Mutating a nanobody against a cyclophilin-like domain

The target was a cyclophilin-like domain-containing protein from Pseudomonadota; the sequence may represent just one domain.

Target sequence: MTHLIEISTNQSRHSVTAALRLDLPQDVIDTFLAATEQPLRMAVDHTMSTGDYFLSRGRPPRHPVQAGSQATPFGGVPVLLSRLKAGDVLYSGGNDMSFAYGPHITEPLVARGPVLARVPVEQLDAFWTFGRDVWEASYRKHELSIITVVRKGA

Starting nanobody (VHH): QVQLQESGGGLVQAGGSLRLSCAASEHTYSDYATGWFRQAPGKEREFVAAINRSGSYTYYADSVKGRFTISRDNAKRTQYLQMSSLKPEDTAVYYCAAAAYMFDVSSESFWEYWGQGTQVTVSS

A model of the two together, with the target as the first chain:
Amino acid sequence: MTHLIEISTNQSRHSVTAALRLDLPQDVIDTFLAATEQPLRMAVDHTMSTGDYFLSRGRPPRHPVQAGSQATPFGGVPVLLSRLKAGDVLYSGGNDMSFAYGPHITEPLVARGPVLARVPVEQLDAFWTFGRDVWEASYRKHELSIITVVRKGA
Amino acid sequence: QVQLQESGGGLVQAGGSLRLSCAASEHTYSDYATGWFRQAPGKEREFVAAINRSGSYTYYADSVKGRFTISRDNAKRTQYLQMSSLKPEDTAVYYCAAAAYMFDVSSESFWEYWGQGTQVTVSS
């Protein structure tokens, strides 16, 4: 019954898996399943003031679906960034996702969509390193980071 | 920091019923999914039941389906496990757990807070 996603980046040797949330509305799940029929590739849109958190965006879908915003989060249920835990993976609708890779998230903002999945505790060190590698790519190496999300098993 | 306290454990005859309660110390309790695990002597702790924060999703281990019912009263910040048709193999320490969301409910690694446990003993 448990569905997994694998999360990887061109910037890190560390990939992680996350378990999909069981208690999501079906329309949120269906939108995500459509976005991930093929591997979902997203460029990082990292906001440095947020701490251990970054946004990523894919190409607009062929059949446009409104992505969530802070004012109108995808799925309609607001989630405060300050309530996220390390390991949280969020879905903003469309081809957009975000990642809480560590515990220090400083922005008092509303996420653009719900928590979709969680990286298990035994992978959190790898996930933190993953997020730090993305940070280094942006601010030290000035390189584009691509995040790839693949559904595993069905 | 959610603190969870179980109550209602005890000794019961096979075929009997028992109701466990899990109360939270924090009014933020309504923000959490909750569940039950149990651990028999010499065995790994295993999933029993879970309920999300609104009560709209429930999950049960196959071994307890039809016999156990999980419910919650958010106004009282309390979750309940009604156990019926109890069997000696249900003998265990029962632990309440909480998490913001329901991921893999059967895996301990997705549960964030734990109670100290309450003993349930089912005699033949």
């Amino acid at each position: 019954m448990t569905h997994l996603i694998e999360i990887s980046t061109n910037q890190s040797r560390h990939s992680v898996t996350a378990a999909l949330r069981l208690d999501l509305p079906q329309d949120v799940i269906d939108t995500f399943l459509a976005a991930t029929e093929q591997p979902l590739r997203m460029a990082v849109d990292h906001t440095m003031s947020t701490g251990d958190y970054f946004l990523s965006r894919g190409r607009p879908p062929r059949h446009p679906v409104q992505a969530g915003s802070q004012a109108t989060p995808f799925g309609g249920v607001p989630v405060l960034l300050s309530r996220l835990k390390a390991g949280d993976v969020l879905y903003s609708g469309g081809n957009d996702m975000s990642f809480a890779y560590g515990p220090h998230i400083t922005e008092p903002l509303v996420a653009r969509g719900p928590v979709l999945a969680r990286v298990p505790v035994e992978q959190l060190d790898a996930f933190w390193t993953f997020g730090r590698d993305v940070w280094e790519a942006s601010y030290r190496k000035h390189e584009l980071s691509i995040i790839t999300v693949v559904r595993k098993g069905a | 920091q959610v603190q969870l306290q179980e109550s209602g454990g005890g000794l019961v005859q096979a075929g009997g019923s028992l109701r466990l309660s899990c109360a939270a110390s924090e009014h933020t309790y309504s923000d959490y999914a909750t569940g039950w695990f149990r651990q028999a002597p010499g065995k790994e702790r295993e999933f029993v039941a879970a309920i999300n924060r609104s009560g709209s999703y429930t999950y049960y281990a196959d071994s307890v389906k039809g016999r156990f019912t999980i419910s919650r009263d958010n106004a009282k910040r309390t979750q309940y496990l009604q156990m019926s048709s109890l069997k000696p193999e249900d003998t265990a320490v029962y632990y309440c757990a909480a998490a913001a969301y329901m991921f893999d409910v059967s895996s301990e690694s997705f549960w964030e807070y734990w109670g100290q446990g309450t003993q349930v003993t089912v005699s033949s």

The site on the target comprised a strand and loop from Ala19 to Pro25, a stretch from Val115 to the helical Glu122, and the loop residues Thr2 and Lys85. Numbering runs sequentially along each chain, without an antibody scheme. All structures and binding outcomes here were predicted, and none was measured. Each candidate was made from the best design so far, called the reference, and mutations were always in the binder.

1. Introducing tyrosine 59 to phenylalanine and tyrosine 101 to aspartate lowered predicted affinity. Tyr59 in CDR2 had rested on target Leu22, and Tyr101 in CDR3 on target Arg21 and Val115. The candidate could not be placed reliably, so its contacts were unknown. A small, charged aspartate may have been a poor substitute for a ring beside valine.

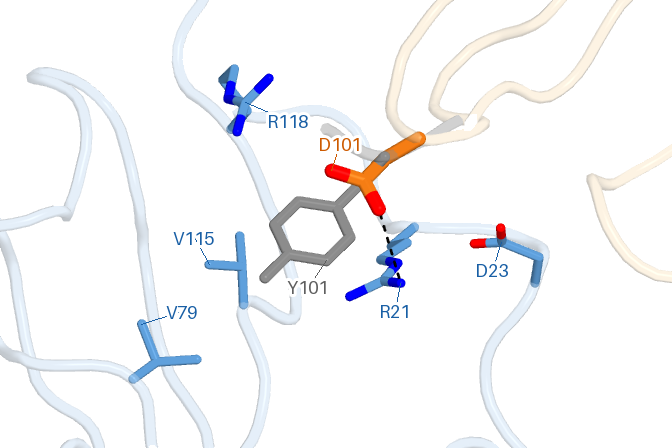
Tyrosine 101 to aspartate near Arg21, Val115 and Arg118, with the old side chain gray, the new one orange and target residues blue. The close-ups each come from a single predicted structure, whose polar contacts are dashed; the text counts only contacts that most of the models share.

2. The variant with tyrosine 57 to threonine and glutamate 112 to tryptophan lost predicted affinity. Tyr57 in CDR2 had lain against target Asp23 and hydrogen-bonded to the Leu24 backbone, while Glu112 in CDR3 had formed salt bridges with target Lys85 and Arg118. No dependable complex emerged. Threonine's shorter reach, the lost charge, or both could have been responsible.

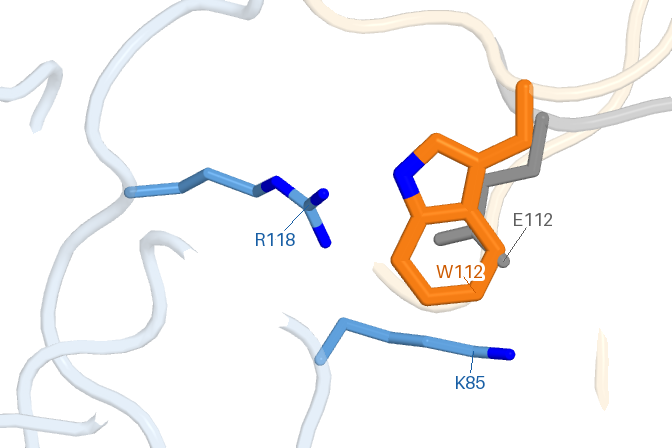
Glutamate 112 to tryptophan, with target Lys85 and Arg118.

3. Methionine 102 to histidine with serine 109 to isoleucine, both in CDR3, was classed by prediction as affinity-reducing. Met102 had leaned on target Asp23 and shared a backbone hydrogen bond with Leu22; Ser109 had only grazed target Pro120, Val121 and Glu122. The new binding geometry was too uncertain to implicate either mutation.

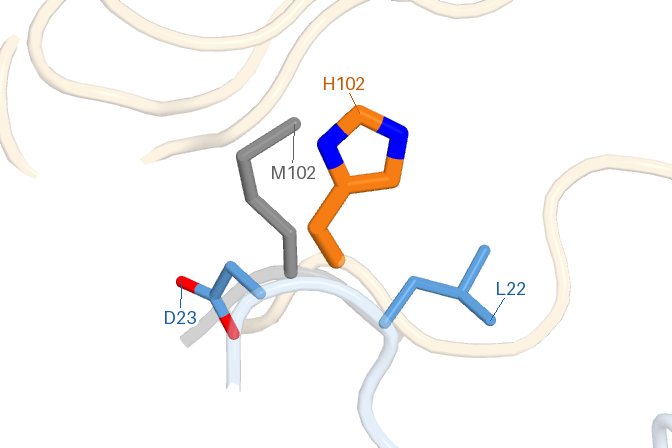
Methionine 102 to histidine, with target Leu22 and Asp23.

4. Alanine 100 to aspartate, in CDR3, seemed strongly favorable to predicted binding. Alanine had made no lasting contact, whereas aspartate formed salt bridges with target Lys85 and Arg118. Binder Glu112 gave up its bridge to Arg118, and Met102 gained a backbone hydrogen bond to target Asp23. A second carboxylate evidently suited this positively charged pair, and the candidate became the reference.

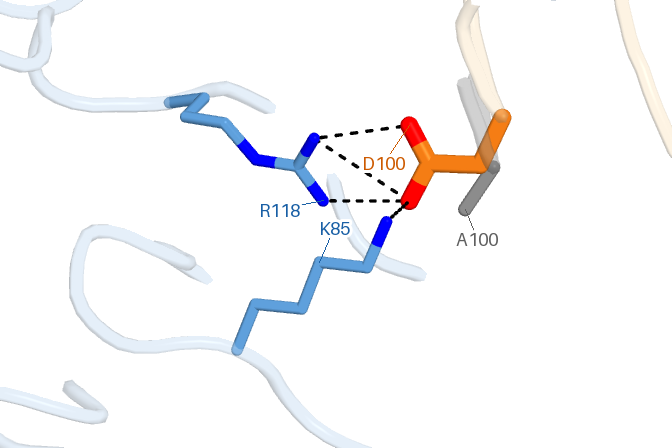
Alanine 100 to aspartate, with target Lys85 and Arg118.

5. In silico, the affinity of the methionine 102 to leucine variant was on par with the reference. Leucine kept the backbone hydrogen bonds to target Leu22 and Asp23 and the packing against Asp23. A similarly sized hydrophobic side chain apparently served equally well. The reference was unchanged.

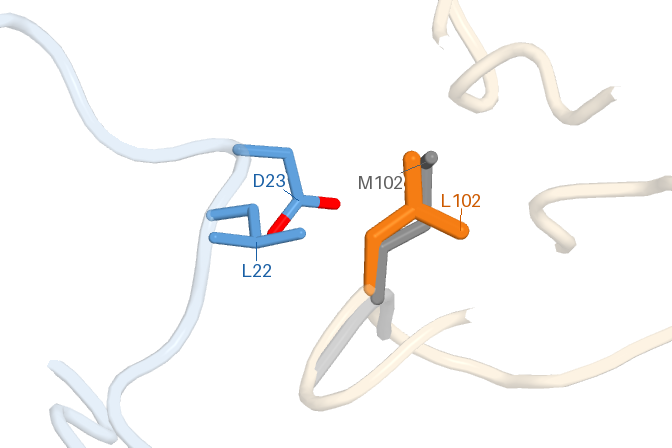
Methionine 102 to leucine, with target Leu22 and Asp23.

6. With alanine 33 to serine and serine 107 to aspartate, predicted binding was preserved. Neither original residue had engaged the target consistently. Ser33 in CDR1 now brushed target Asp23, and Asp107 in CDR3 approached the likewise negative target Glu122. Any repulsion was apparently small or offset, and neither mutation was retained.

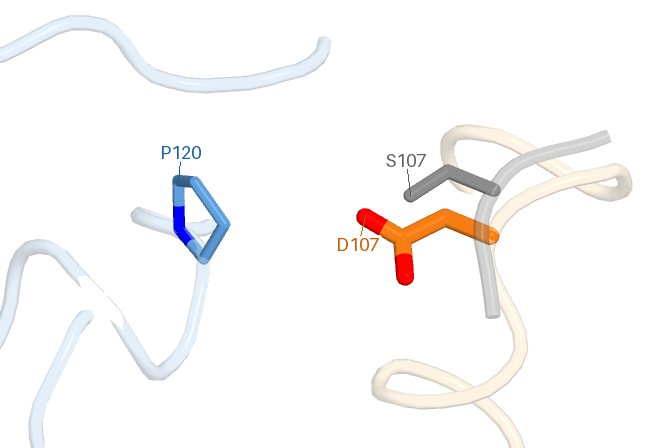
Serine 107 to aspartate, with target Pro120.

7. Introducing phenylalanine 103 to leucine and phenylalanine 110 to glycine sharply lowered predicted affinity. In CDR3, Phe103 had covered target Ala19, Arg21, Val115, Ala117 and Arg118, and Phe110 had covered Ala19, Arg118 and Pro120. The model found no trustworthy arrangement without them. Flat rings fit well against small hydrophobic residues and arginine side chains, so lost packing was a likely cause.

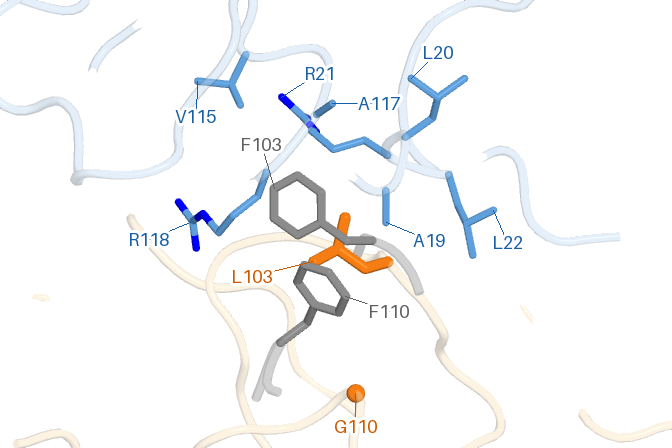
Phenylalanine 103 to leucine and phenylalanine 110 to glycine, with target Ala19, Arg21, Val115, Ala117 and Arg118.

8. The variant with serine 56 to glycine and aspartate 100 to alanine lost much of its predicted affinity. Position 56 in CDR2 had no persistent contact either way. Alanine forfeited the salt bridges to target Lys85 and Arg118, although binder Glu112 regained Arg118. This mirrored candidate 4, suggesting that Glu112 could not make up for Asp100.

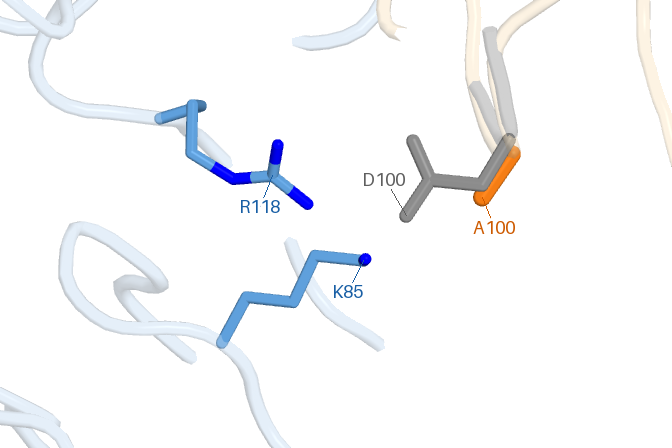
Aspartate 100 to alanine, with target Lys85 and Arg118.

9. Tyrosine 57 to serine with phenylalanine 110 to proline was computed to be affinity-reducing. Ser57 kept neither the packing on target Asp23 nor the hydrogen bond to Leu24, and Pro110 lost hold of target Ala19, Arg118 and Pro120. Both replacements were probably too small to reach, though their separate costs were unknown.

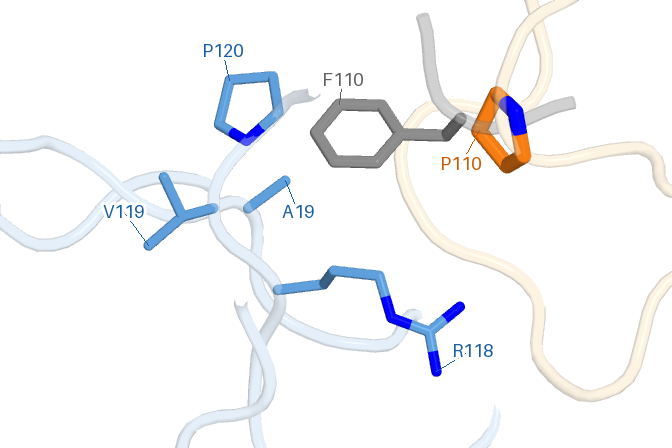
Phenylalanine 110 to proline, with target Ala19, Arg118 and Pro120.

10. Arginine 53 to tryptophan with methionine 102 to leucine seemed inconsequential for predicted binding. Position 53 in CDR2 found no regular partner with either side chain, and Leu102 again reproduced methionine's contacts. Binder Val105 lost its packing on target Leu22 at no evident net cost. The reference stood.

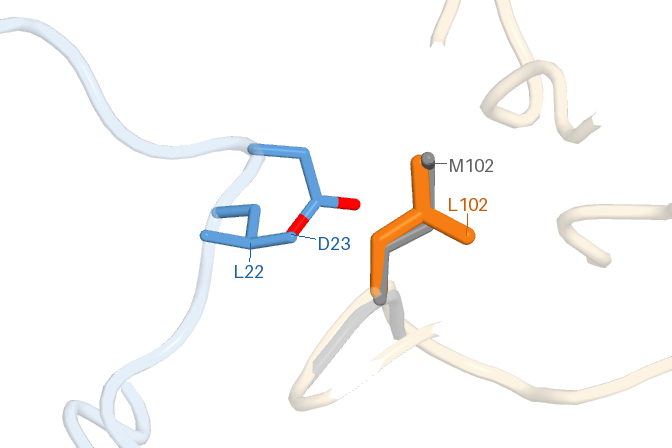
Methionine 102 to leucine beside target Leu22 and Asp23.

11. In silico, affinity with phenylalanine 103 to tyrosine and valine 105 to isoleucine declined relative to the reference. Ile105 in CDR3 touched target Leu22 as valine had. Tyr103 gained a hydrogen bond to target Arg118 but lost Ala19 and Val115, and binder Asp100 came near the like charge of target Asp88. The hydroxyl may have shifted the ring off its hydrophobic partners, although it was not tested alone.

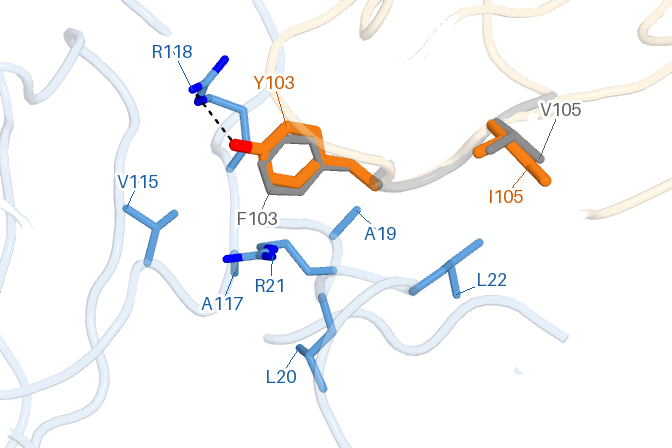
Phenylalanine 103 to tyrosine and valine 105 to isoleucine, with target Ala19, Leu22, Val115 and Arg118.

12. With serine 54 to aspartate and methionine 102 to leucine, predicted binding was improved. Position 54 in CDR2 had no stable contact before or after, and Leu102 matched methionine's interactions with target Leu22 and Asp23. Since leucine alone had been neutral, the gain probably came from Asp54 or the combination, but the contacts did not explain it. Both mutations entered the reference.

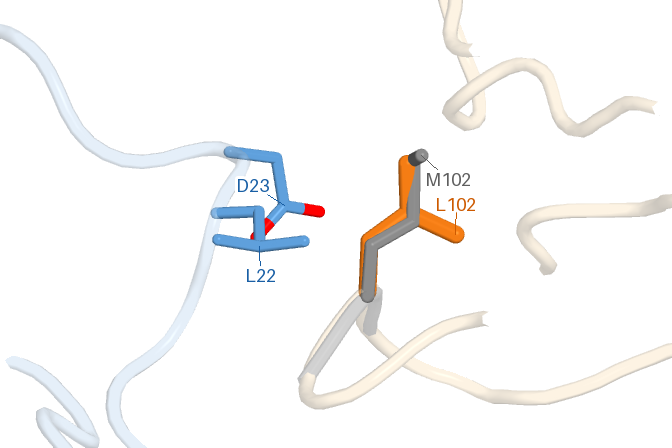
Methionine 102 to leucine next to target Leu22 and Asp23.

13. Introducing tyrosine 57 to arginine and phenylalanine 103 to isoleucine lowered predicted affinity. Arg57 still lay against target Asp23 and hydrogen-bonded to the backbones of Leu22 and Leu24, but Ile103 no longer reached target Val115 or Ala117. Binder Tyr101 picked up target Arg118, while binder Asn52 lost Asp23 and binder Ser109 lost a hydrogen bond to Glu122. Reduced coverage at position 103 was a plausible, unproven cause.

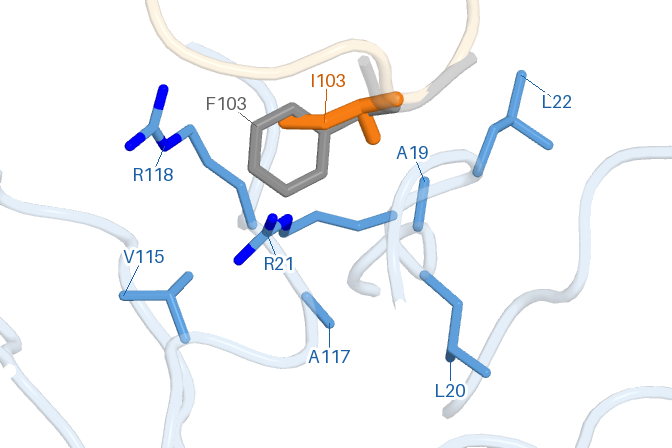
Phenylalanine 103 to isoleucine, with target Ala19, Arg21, Val115, Ala117 and Arg118.

14. The aspartate 100 to isoleucine variant suffered a large loss of predicted affinity. Isoleucine merely skimmed target Arg118 and could form no salt bridge with it or Lys85. Binder Glu112 returned to Arg118, and Ser109 lost its hydrogen bond to target Glu122. With alanine and isoleucine both faring poorly, this position appeared to need charge rather than bulk.

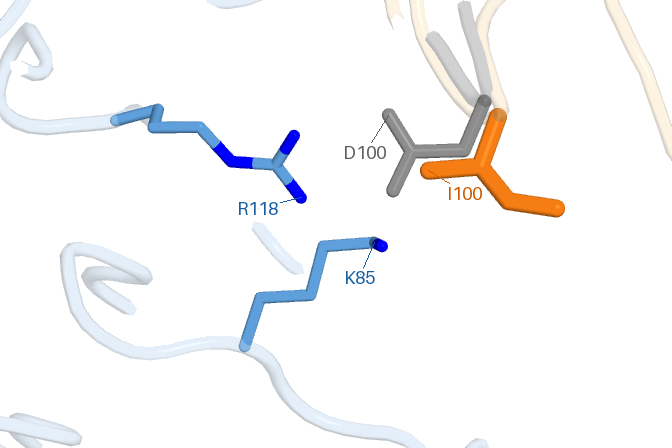
Aspartate 100 to isoleucine, with target Lys85 and Arg118.

15. Tyrosine 101 to threonine was predicted to be strongly affinity-reducing. Threonine retained target Arg21 but not Val115. Binder Leu102 gained packing on target Leu22 yet lost its backbone hydrogen bond to Asp23, binder Asn52 left Asp23, and Tyr57 lost its bond to target Leu24. The ring therefore seemed to help seat both CDR3 and CDR2, consistent with candidate 1.

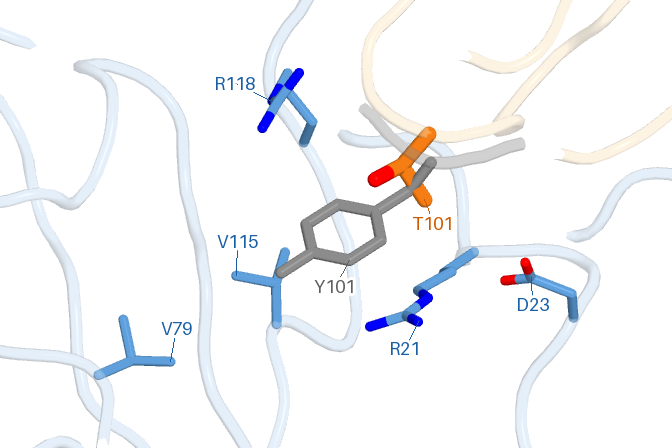
Tyrosine 101 to threonine, with target Arg21, Asp23 and Val115.

16. Serine 56 to lysine with threonine 58 to isoleucine seemed favorable to predicted binding. Neither CDR2 position held a steady contact with the target before or after, so the interface offered no explanation, and neither mutation could be credited alone. An effect on loop conformation was possible. Both were carried into the reference.

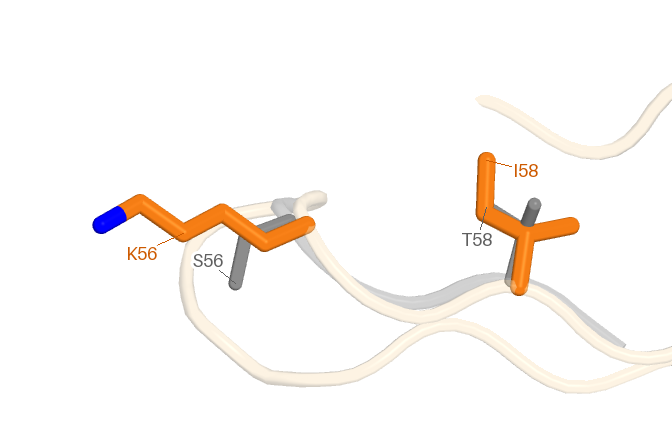
Serine 56 to lysine and threonine 58 to isoleucine, with no target residue near enough to draw.

17. In silico, the asparagine 52 to glycine variant matched the affinity of the reference. This CDR2 position lost its packing on target Asp23, and binder Ser109 lost its bond to target Glu122, while binder Asp104 gained a hydrogen bond to target Thr2. The lost contacts were apparently minor or compensated, and the reference kept Asn52.

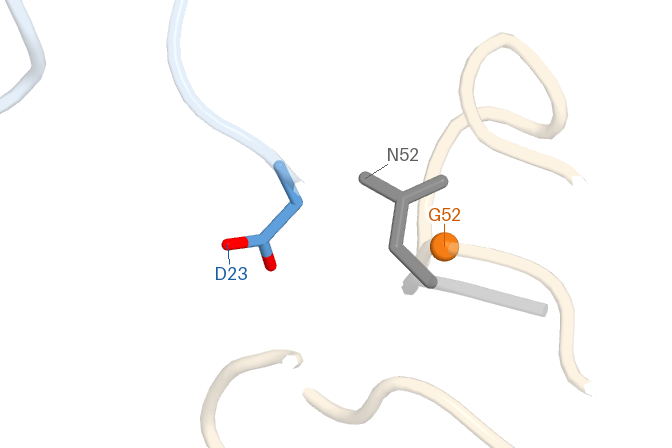
Asparagine 52 to glycine, with target Asp23.

Candidate 16 was the best design overall, with a confidently modelled interface and far better predicted binding than the start. Its new residues were Asp54, Lys56, Ile58, Asp100 and Leu102.

Final sequence: QVQLQESGGGLVQAGGSLRLSCAASEHTYSDYATGWFRQAPGKEREFVAAINRDGKYIYYADSVKGRFTISRDNAKRTQYLQMSSLKPEDTAVYYCAAADYLFDVSSESFWEYWGQGTQVTVSS

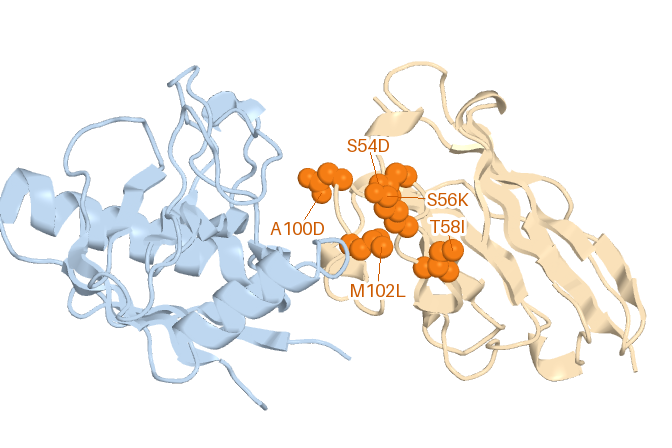
The final complex, with the target pale blue, the binder pale orange and side chains that differ from the start as orange spheres.

The predictions favored a binder anchored through CDR3. The clearest preferences were for aspartate at position 100, facing target Lys85 and Arg118, and tyrosine at 101, on target Arg21 and Val115. Position 102 accepted methionine or leucine while its backbone bonded to target Leu22 and Asp23. Paired mutations also supported keeping binder Phe103 and Phe110 over the surface around target Ala19 and Arg118, Tyr57 at target Asp23 and Leu24, Tyr59 on target Leu22, and Glu112 beside target Lys85. The CDR2 residues Asp54, Lys56 and Ile58 accompanied predicted gains without direct contacts. The changes to avoid, on these predictions, were removing the charge at 100, shrinking the interface's aromatic residues, and probably adding a hydroxyl to the ring at 103.